The target is an EndoU domain-containing protein from Streptomyces europaeiscabiei.

Target sequence, which may cover just one domain: MIHGDRTGGGHKWPGQPGKTVFPRGWDTDKILDGIADVATSPNSVRTQQTGRAGALYTRNGDPSRWKVEGVVDGVNIRVIYEPATDRIVTGFPYQP

Starting nanobody, numbered sequentially along the chain: QVQLQESGGGLEQPGGSLRLSCATSGVSSRPTRVGWYRQAPGKQRELVATFHIFIPPEYADFVEGRFTISRDNAKNTVYLQMNGLRPEDTAVYYCHALNLSRRRLRFESYWGQGTQVTVSS

All the structures and binding effects described here are computed, and none has been measured.

The first candidate makes the swap p.Ile53Pro in the nanobody's CDR2, and its predicted affinity is about the same. Ile53 only grazes the target's Ala39, Thr40 and Arg46, and proline keeps no lasting contact at all. With so little interaction to begin with, there is probably little to lose. The starting design remains the reference that a candidate has to beat.

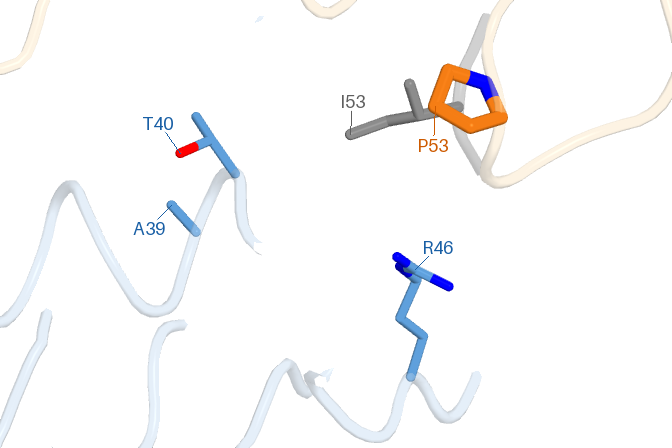
The swap p.Ile53Pro beside the target's Ala39, Thr40 and Arg46, with the old side chain in gray, the new one in orange and target residues in blue. Dashes in these pictures mark polar contacts in a single prediction; a bond that most other predictions lack is treated as absent in the text.

Together, p.Ile55Thr in CDR2 and p.Phe107Met in CDR3 make for a worse predicted binder. Ile55 rests against the target's Leu56 and Trp66, whereas the smaller, more polar threonine only skims that region. Methionine keeps Phe107's contacts with the target's Tyr81 and Asp86 but loses Arg87 and Ile88. Both swaps give up nonpolar contact, so either could be responsible, and neither is kept.

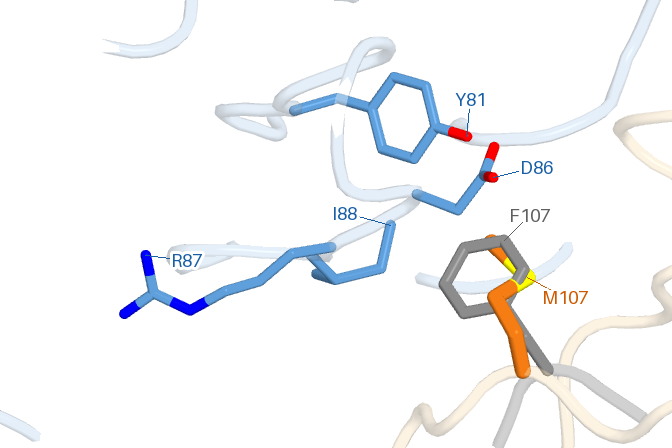
The swap p.Phe107Met, with the target's Tyr81, Asp86, Arg87 and Ile88.

With p.Phe54Val in CDR2, the nanobody is predicted to bind more tightly than the reference. Valine gives up the ring's contact with the target's Val68 but still reaches Arg46, Trp66, Tyr81 and Pro83. Its neighbors gain contacts too: the binder's Ile53 meets the target's Tyr81, and Ile55 meets Pro83. A compact side chain may let the whole loop settle better, apparently outweighing a lost salt bridge between the binder's Arg102 and the target's Asp37. This candidate becomes the reference.

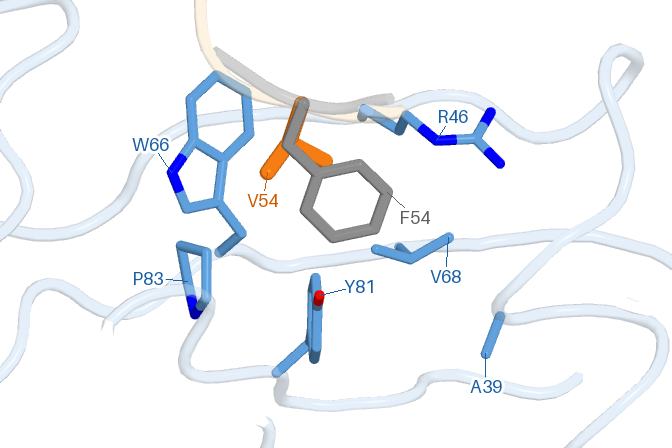
The swap p.Phe54Val among the target's Arg46, Trp66, Val68, Tyr81 and Pro83.

Next come p.Thr32Met in CDR1 and p.Ile53Leu in CDR2, which together help predicted binding. Thr32 hardly reaches the target's Tyr81, while the longer methionine lies against it. At position 53, leucine trades isoleucine's contact with that tyrosine for the target's Thr40 and Arg46. The pair seems to cover this surface more fully, though the credit cannot be divided. The binder's Arg104 also ends up near the target's Arg6, putting two positive charges close together. Both swaps join the reference.

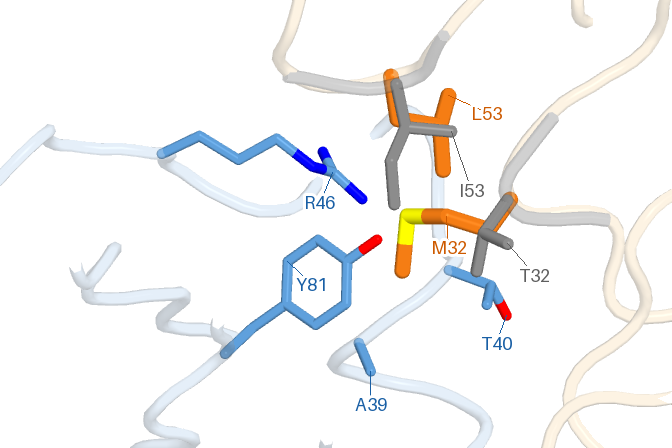
The swaps p.Thr32Met and p.Ile53Leu, with the target's Ala39, Thr40, Arg46 and Tyr81.

Once p.Leu98Asn and p.Leu105Ile are in CDR3, affinity is expected to be far lower. Asparagine replaces Leu98's packing against the target's Asp86 with a hydrogen bond, which may not repay the cost of shedding water. Leu105 sits in a hydrophobic patch formed by the target's Leu32, Ile35, Ala36 and Ile88, and isoleucine, branching closer to the backbone, misses Ile35. These small contact changes only partly explain so large a drop. The reference stays.

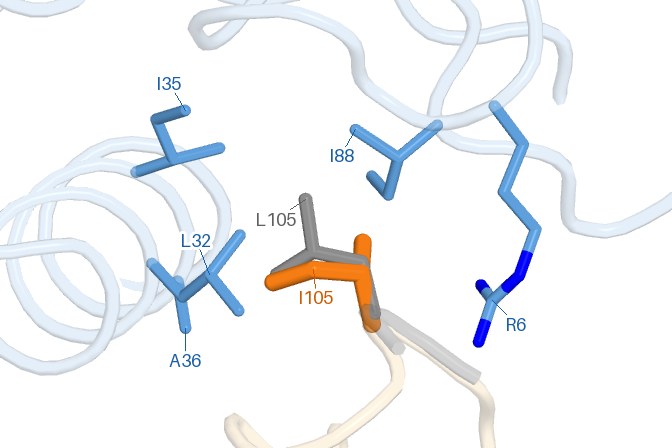
The swap p.Leu105Ile, with the target's Arg6, Leu32, Ile35, Ala36 and Ile88.

For p.Arg30Thr with p.Arg33Asp, both in CDR1, predicted affinity is badly compromised. Arg30 forms salt bridges with the target's Asp33 and Asp37, and threonine is left merely brushing Thr40. The binder's Arg33 pairs with the target's Asp86, so an aspartate there turns attraction into repulsion. The binder's His52 also loses its hydrogen bond to the target's Tyr81. New salt bridges from CDR3 evidently cannot compensate, which suggests that it matters where the positive charges sit. Both swaps are dropped.

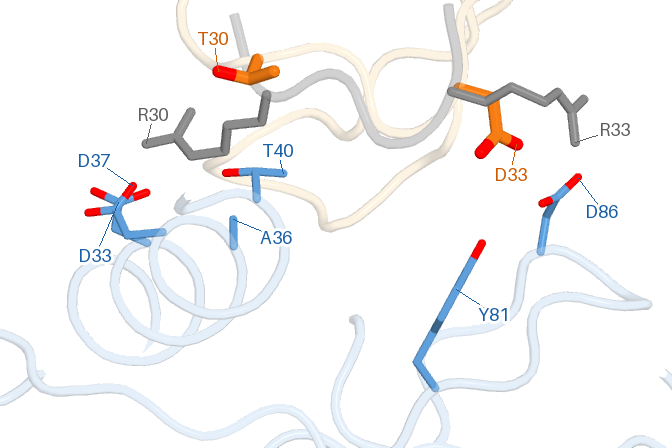
The swaps p.Arg30Thr and p.Arg33Asp, with the target's Asp33, Asp37, Thr40 and Asp86.

On its own, p.Arg102His in CDR3 makes for a weaker binder in the prediction. In the reference, Arg102 lies along the target's Leu32 and Asp33 without a salt bridge. Histidine keeps Asp33 and exchanges Leu32 for Ala36. Its stiff ring may suit this helix surface less well, but the contacts offer no clear cause. Arginine is retained.

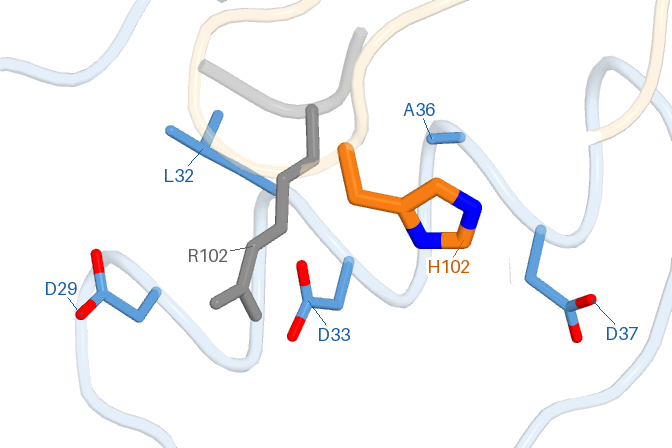
The swap p.Arg102His near the target's Leu32, Asp33, Ala36 and Asp37.

The variant carrying p.Arg30Asn in CDR1 and p.Leu105Glu in CDR3 is modelled to bind far less tightly than the reference. Asparagine hydrogen-bonds to the backbone of the target's Thr40 but forfeits the bridges to Asp33 and Asp37. Glutamate leaves the hydrophobic patch that Leu105 fills and meets the target's His3 instead, as might be expected of a charge that is costly to bury. Two likely anchors go at once, and the candidate is set aside.

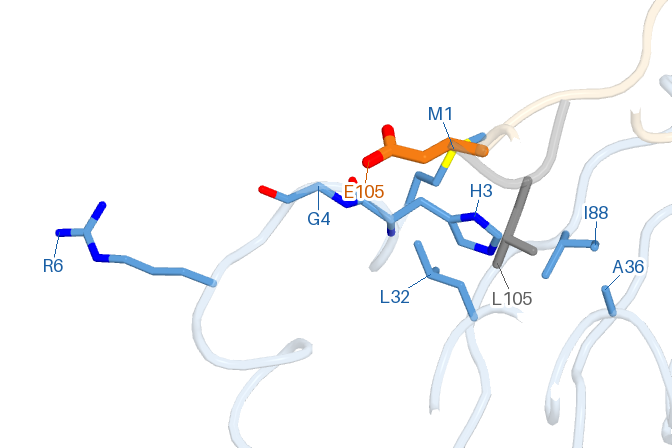
The swap p.Leu105Glu, with the target's His3, Leu32, Ala36 and Ile88.

Combining p.Arg33Phe in CDR1 with p.Phe107Gln in CDR3 hurts predicted binding severely. Phenylalanine at 33 cannot replace the salt bridge to the target's Asp86 and finds no stable partner. Glutamine at 107 just skirts the target's Thr85 and Asp86, where the ring had covered Tyr81, Asp86 and Ile88. The binder's His52 again lets go of the target's Tyr81. The swaps weaken the same stretch of interface, which probably explains the size of the loss, and neither is carried forward.

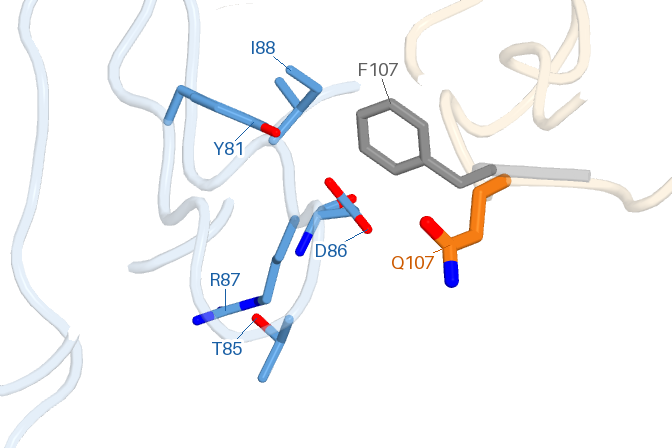
The swap p.Phe107Gln, with the target's Tyr81, Thr85, Asp86 and Ile88.

With p.Arg106Glu in CDR3, affinity is expected to stay about where it is. Neither arginine nor glutamate holds a consistent contact with the target, which is presumably why even a charge reversal passes unnoticed, right between the closely engaged Leu105 and Phe107 of the binder. The reference keeps its arginine.

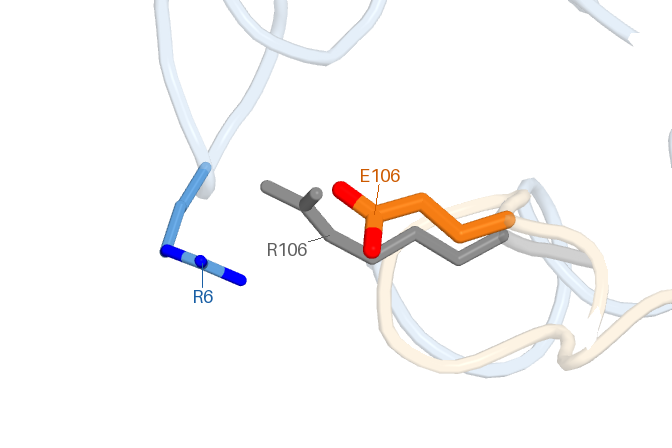
The swap p.Arg106Glu and the target's Arg6.

Predicted affinity for the CDR3 pair p.Arg102Lys and p.Leu105Phe is sharply reduced. Lysine leaves the target's Leu32 and Asp33 to form a salt bridge with Asp37. Phenylalanine keeps all of Leu105's hydrophobic partners and adds the target's Arg6. The contacts look favorable and do not account for the result. The ring may be too bulky for the patch, but lysine's part cannot be separated out. The reference is unchanged.

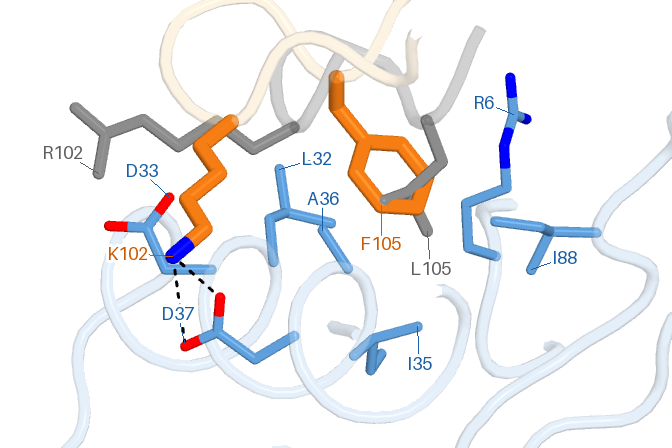
The swaps p.Arg102Lys and p.Leu105Phe, with the target's Arg6, Leu32, Asp33, Ile35, Asp37 and Ile88.

In CDR1, p.Ser28Lys yields a poorer predicted binder. Serine has no regular contact with the target, and lysine gains a salt bridge to its Asp33. Meanwhile the binder's Arg30 loses its bridge to the target's Asp37 and its contact with Thr40. The added charge seems to displace a better-placed neighbor, so a new salt bridge need not be a net gain. Serine stays.

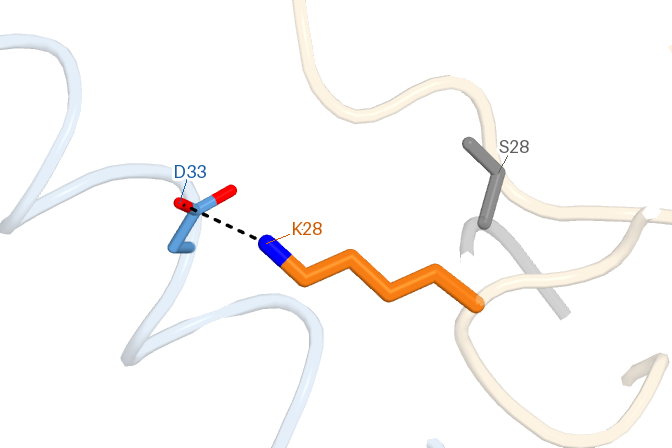
The swap p.Ser28Lys and the target's Asp33.

The p.Val34Glu variant, also in CDR1, is computed to bind less tightly than the reference. Neither side chain engages the target, yet the binder's Arg30 loses the target's Asp37, and its His52 loses Tyr81. The effect is probably indirect: this position usually points into a nanobody's core, where a charge could disturb the support for the loops. The swap is discarded.

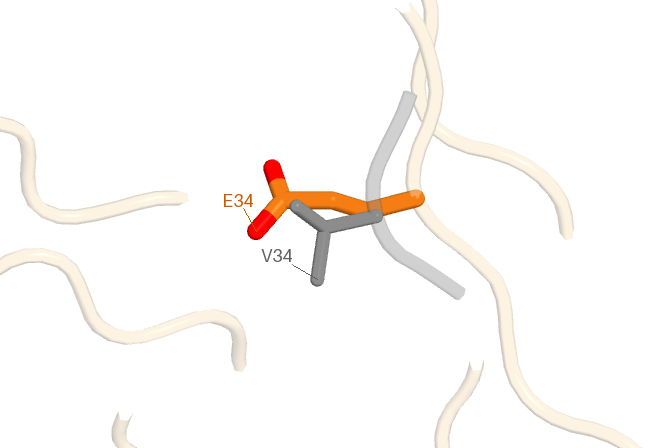
The swap p.Val34Glu, with no target residue near enough to be drawn.

Introducing p.Arg102Gly and p.Arg104Asn into CDR3 helps binding in the model. Glycine only lightly meets the target's Leu32, Asp33 and Ala36, so arginine's packing there proves dispensable in this pairing. Asparagine stays near the target's Arg6 without the repulsion that Arg104 brought. Relief of that repulsion could explain the gain, as could the backbone freedom of glycine, which histidine and lysine lack. Neither swap is tested alone, and both enter the reference.

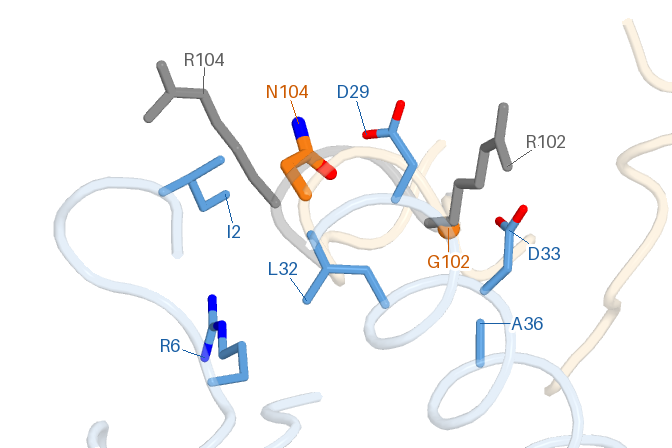
The swaps p.Arg102Gly and p.Arg104Asn, with the target's Arg6, Leu32, Asp33 and Ala36.

Once p.Leu53Phe in CDR2 and p.Leu100Ile in CDR3 are in place, predicted affinity is much lower. Phenylalanine makes a backbone hydrogen bond to the target's Arg46 but loses leucine's packing there and against Thr40. Isoleucine at 100 keeps the target's Ala36 and Ile88 and also misses Thr40. The binder's His52 parts from the target's Tyr81 as well. Shape seems to matter here beyond hydrophobicity, and the reference keeps both leucines.

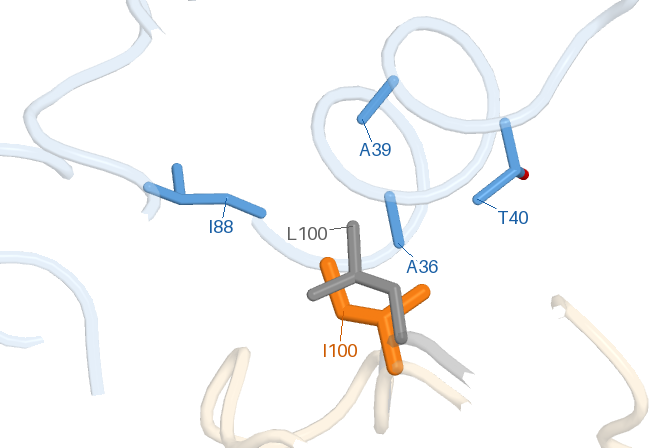
The swap p.Leu100Ile, with the target's Ala36, Ala39, Thr40 and Ile88.

With p.Pro31Asn in CDR1 and p.Leu100Met in CDR3, predicted affinity is heavily compromised. In the reference, Pro31 just grazes the target's Thr40, while Leu100 nestles against Ala36, Thr40 and Ile88. The variant cannot be placed reliably on the target, so its contacts cannot be read. Losing proline's rigidity or leucine's fit might be to blame, and neither swap is kept.

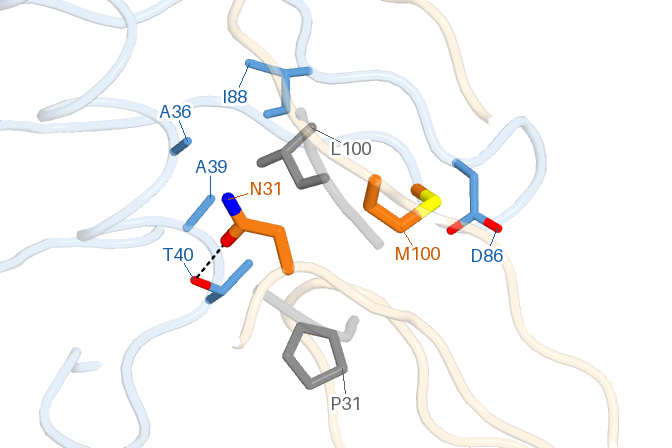
The swaps p.Pro31Asn and p.Leu100Met, with the target's Ala36, Ala39, Thr40, Asp86 and Ile88.

The best design overall carries p.Thr32Met, p.Ile53Leu, p.Phe54Val, p.Arg102Gly and p.Arg104Asn. It is predicted to bind far better than the starting nanobody, with a confidently modelled interface.

Its sequence is: QVQLQESGGGLEQPGGSLRLSCATSGVSSRPMRVGWYRQAPGKQRELVATFHLVIPPEYADFVEGRFTISRDNAKNTVYLQMNGLRPEDTAVYYCHALNLSGRNLRFESYWGQGTQVTVSS

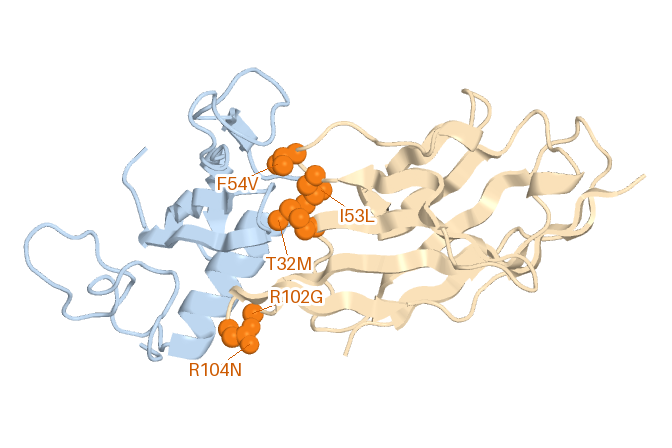
The whole final complex, with the target in pale blue, the binder in pale orange and the side chains that differ from the start as orange spheres.

Against this target, the predictions favor well-fitted nonpolar side chains flanked by precisely placed positive charges. In CDR3, Leu100 and Leu105 cover the target's helix from Leu32 to Thr40 along with Ile88, while Phe107 spans the target's Tyr81, Asp86 and Ile88, and Leu98 adjoins Asp86. In CDR1, Arg30 pairs with the target's Asp33 and Asp37, and Arg33 with Asp86. Every candidate that alters one of these binder residues fares worse, though always with a second swap present.

Around the target's Arg46, Trp66, Tyr81 and Pro83, the predictions favor medium-sized or small nonpolar residues: Met32, Leu53, Val54 and Ile55 of the binder, with valine over phenylalanine at 54 the only gain isolated by a single swap. The binder's His52 supplies a hydrogen bond to Tyr81 that several weaker candidates lose. Glycine at 102 and a neutral residue at 104, near the target's Arg6, are favored as a pair.

The predictions argue against polar replacements at the hydrophobic contacts, a charge at binder position 34, and an extra positive charge that unsettles Arg30. They also caution against treating leucine, isoleucine and phenylalanine as interchangeable, or taking a new salt bridge or hydrogen bond as progress before checking what it displaces.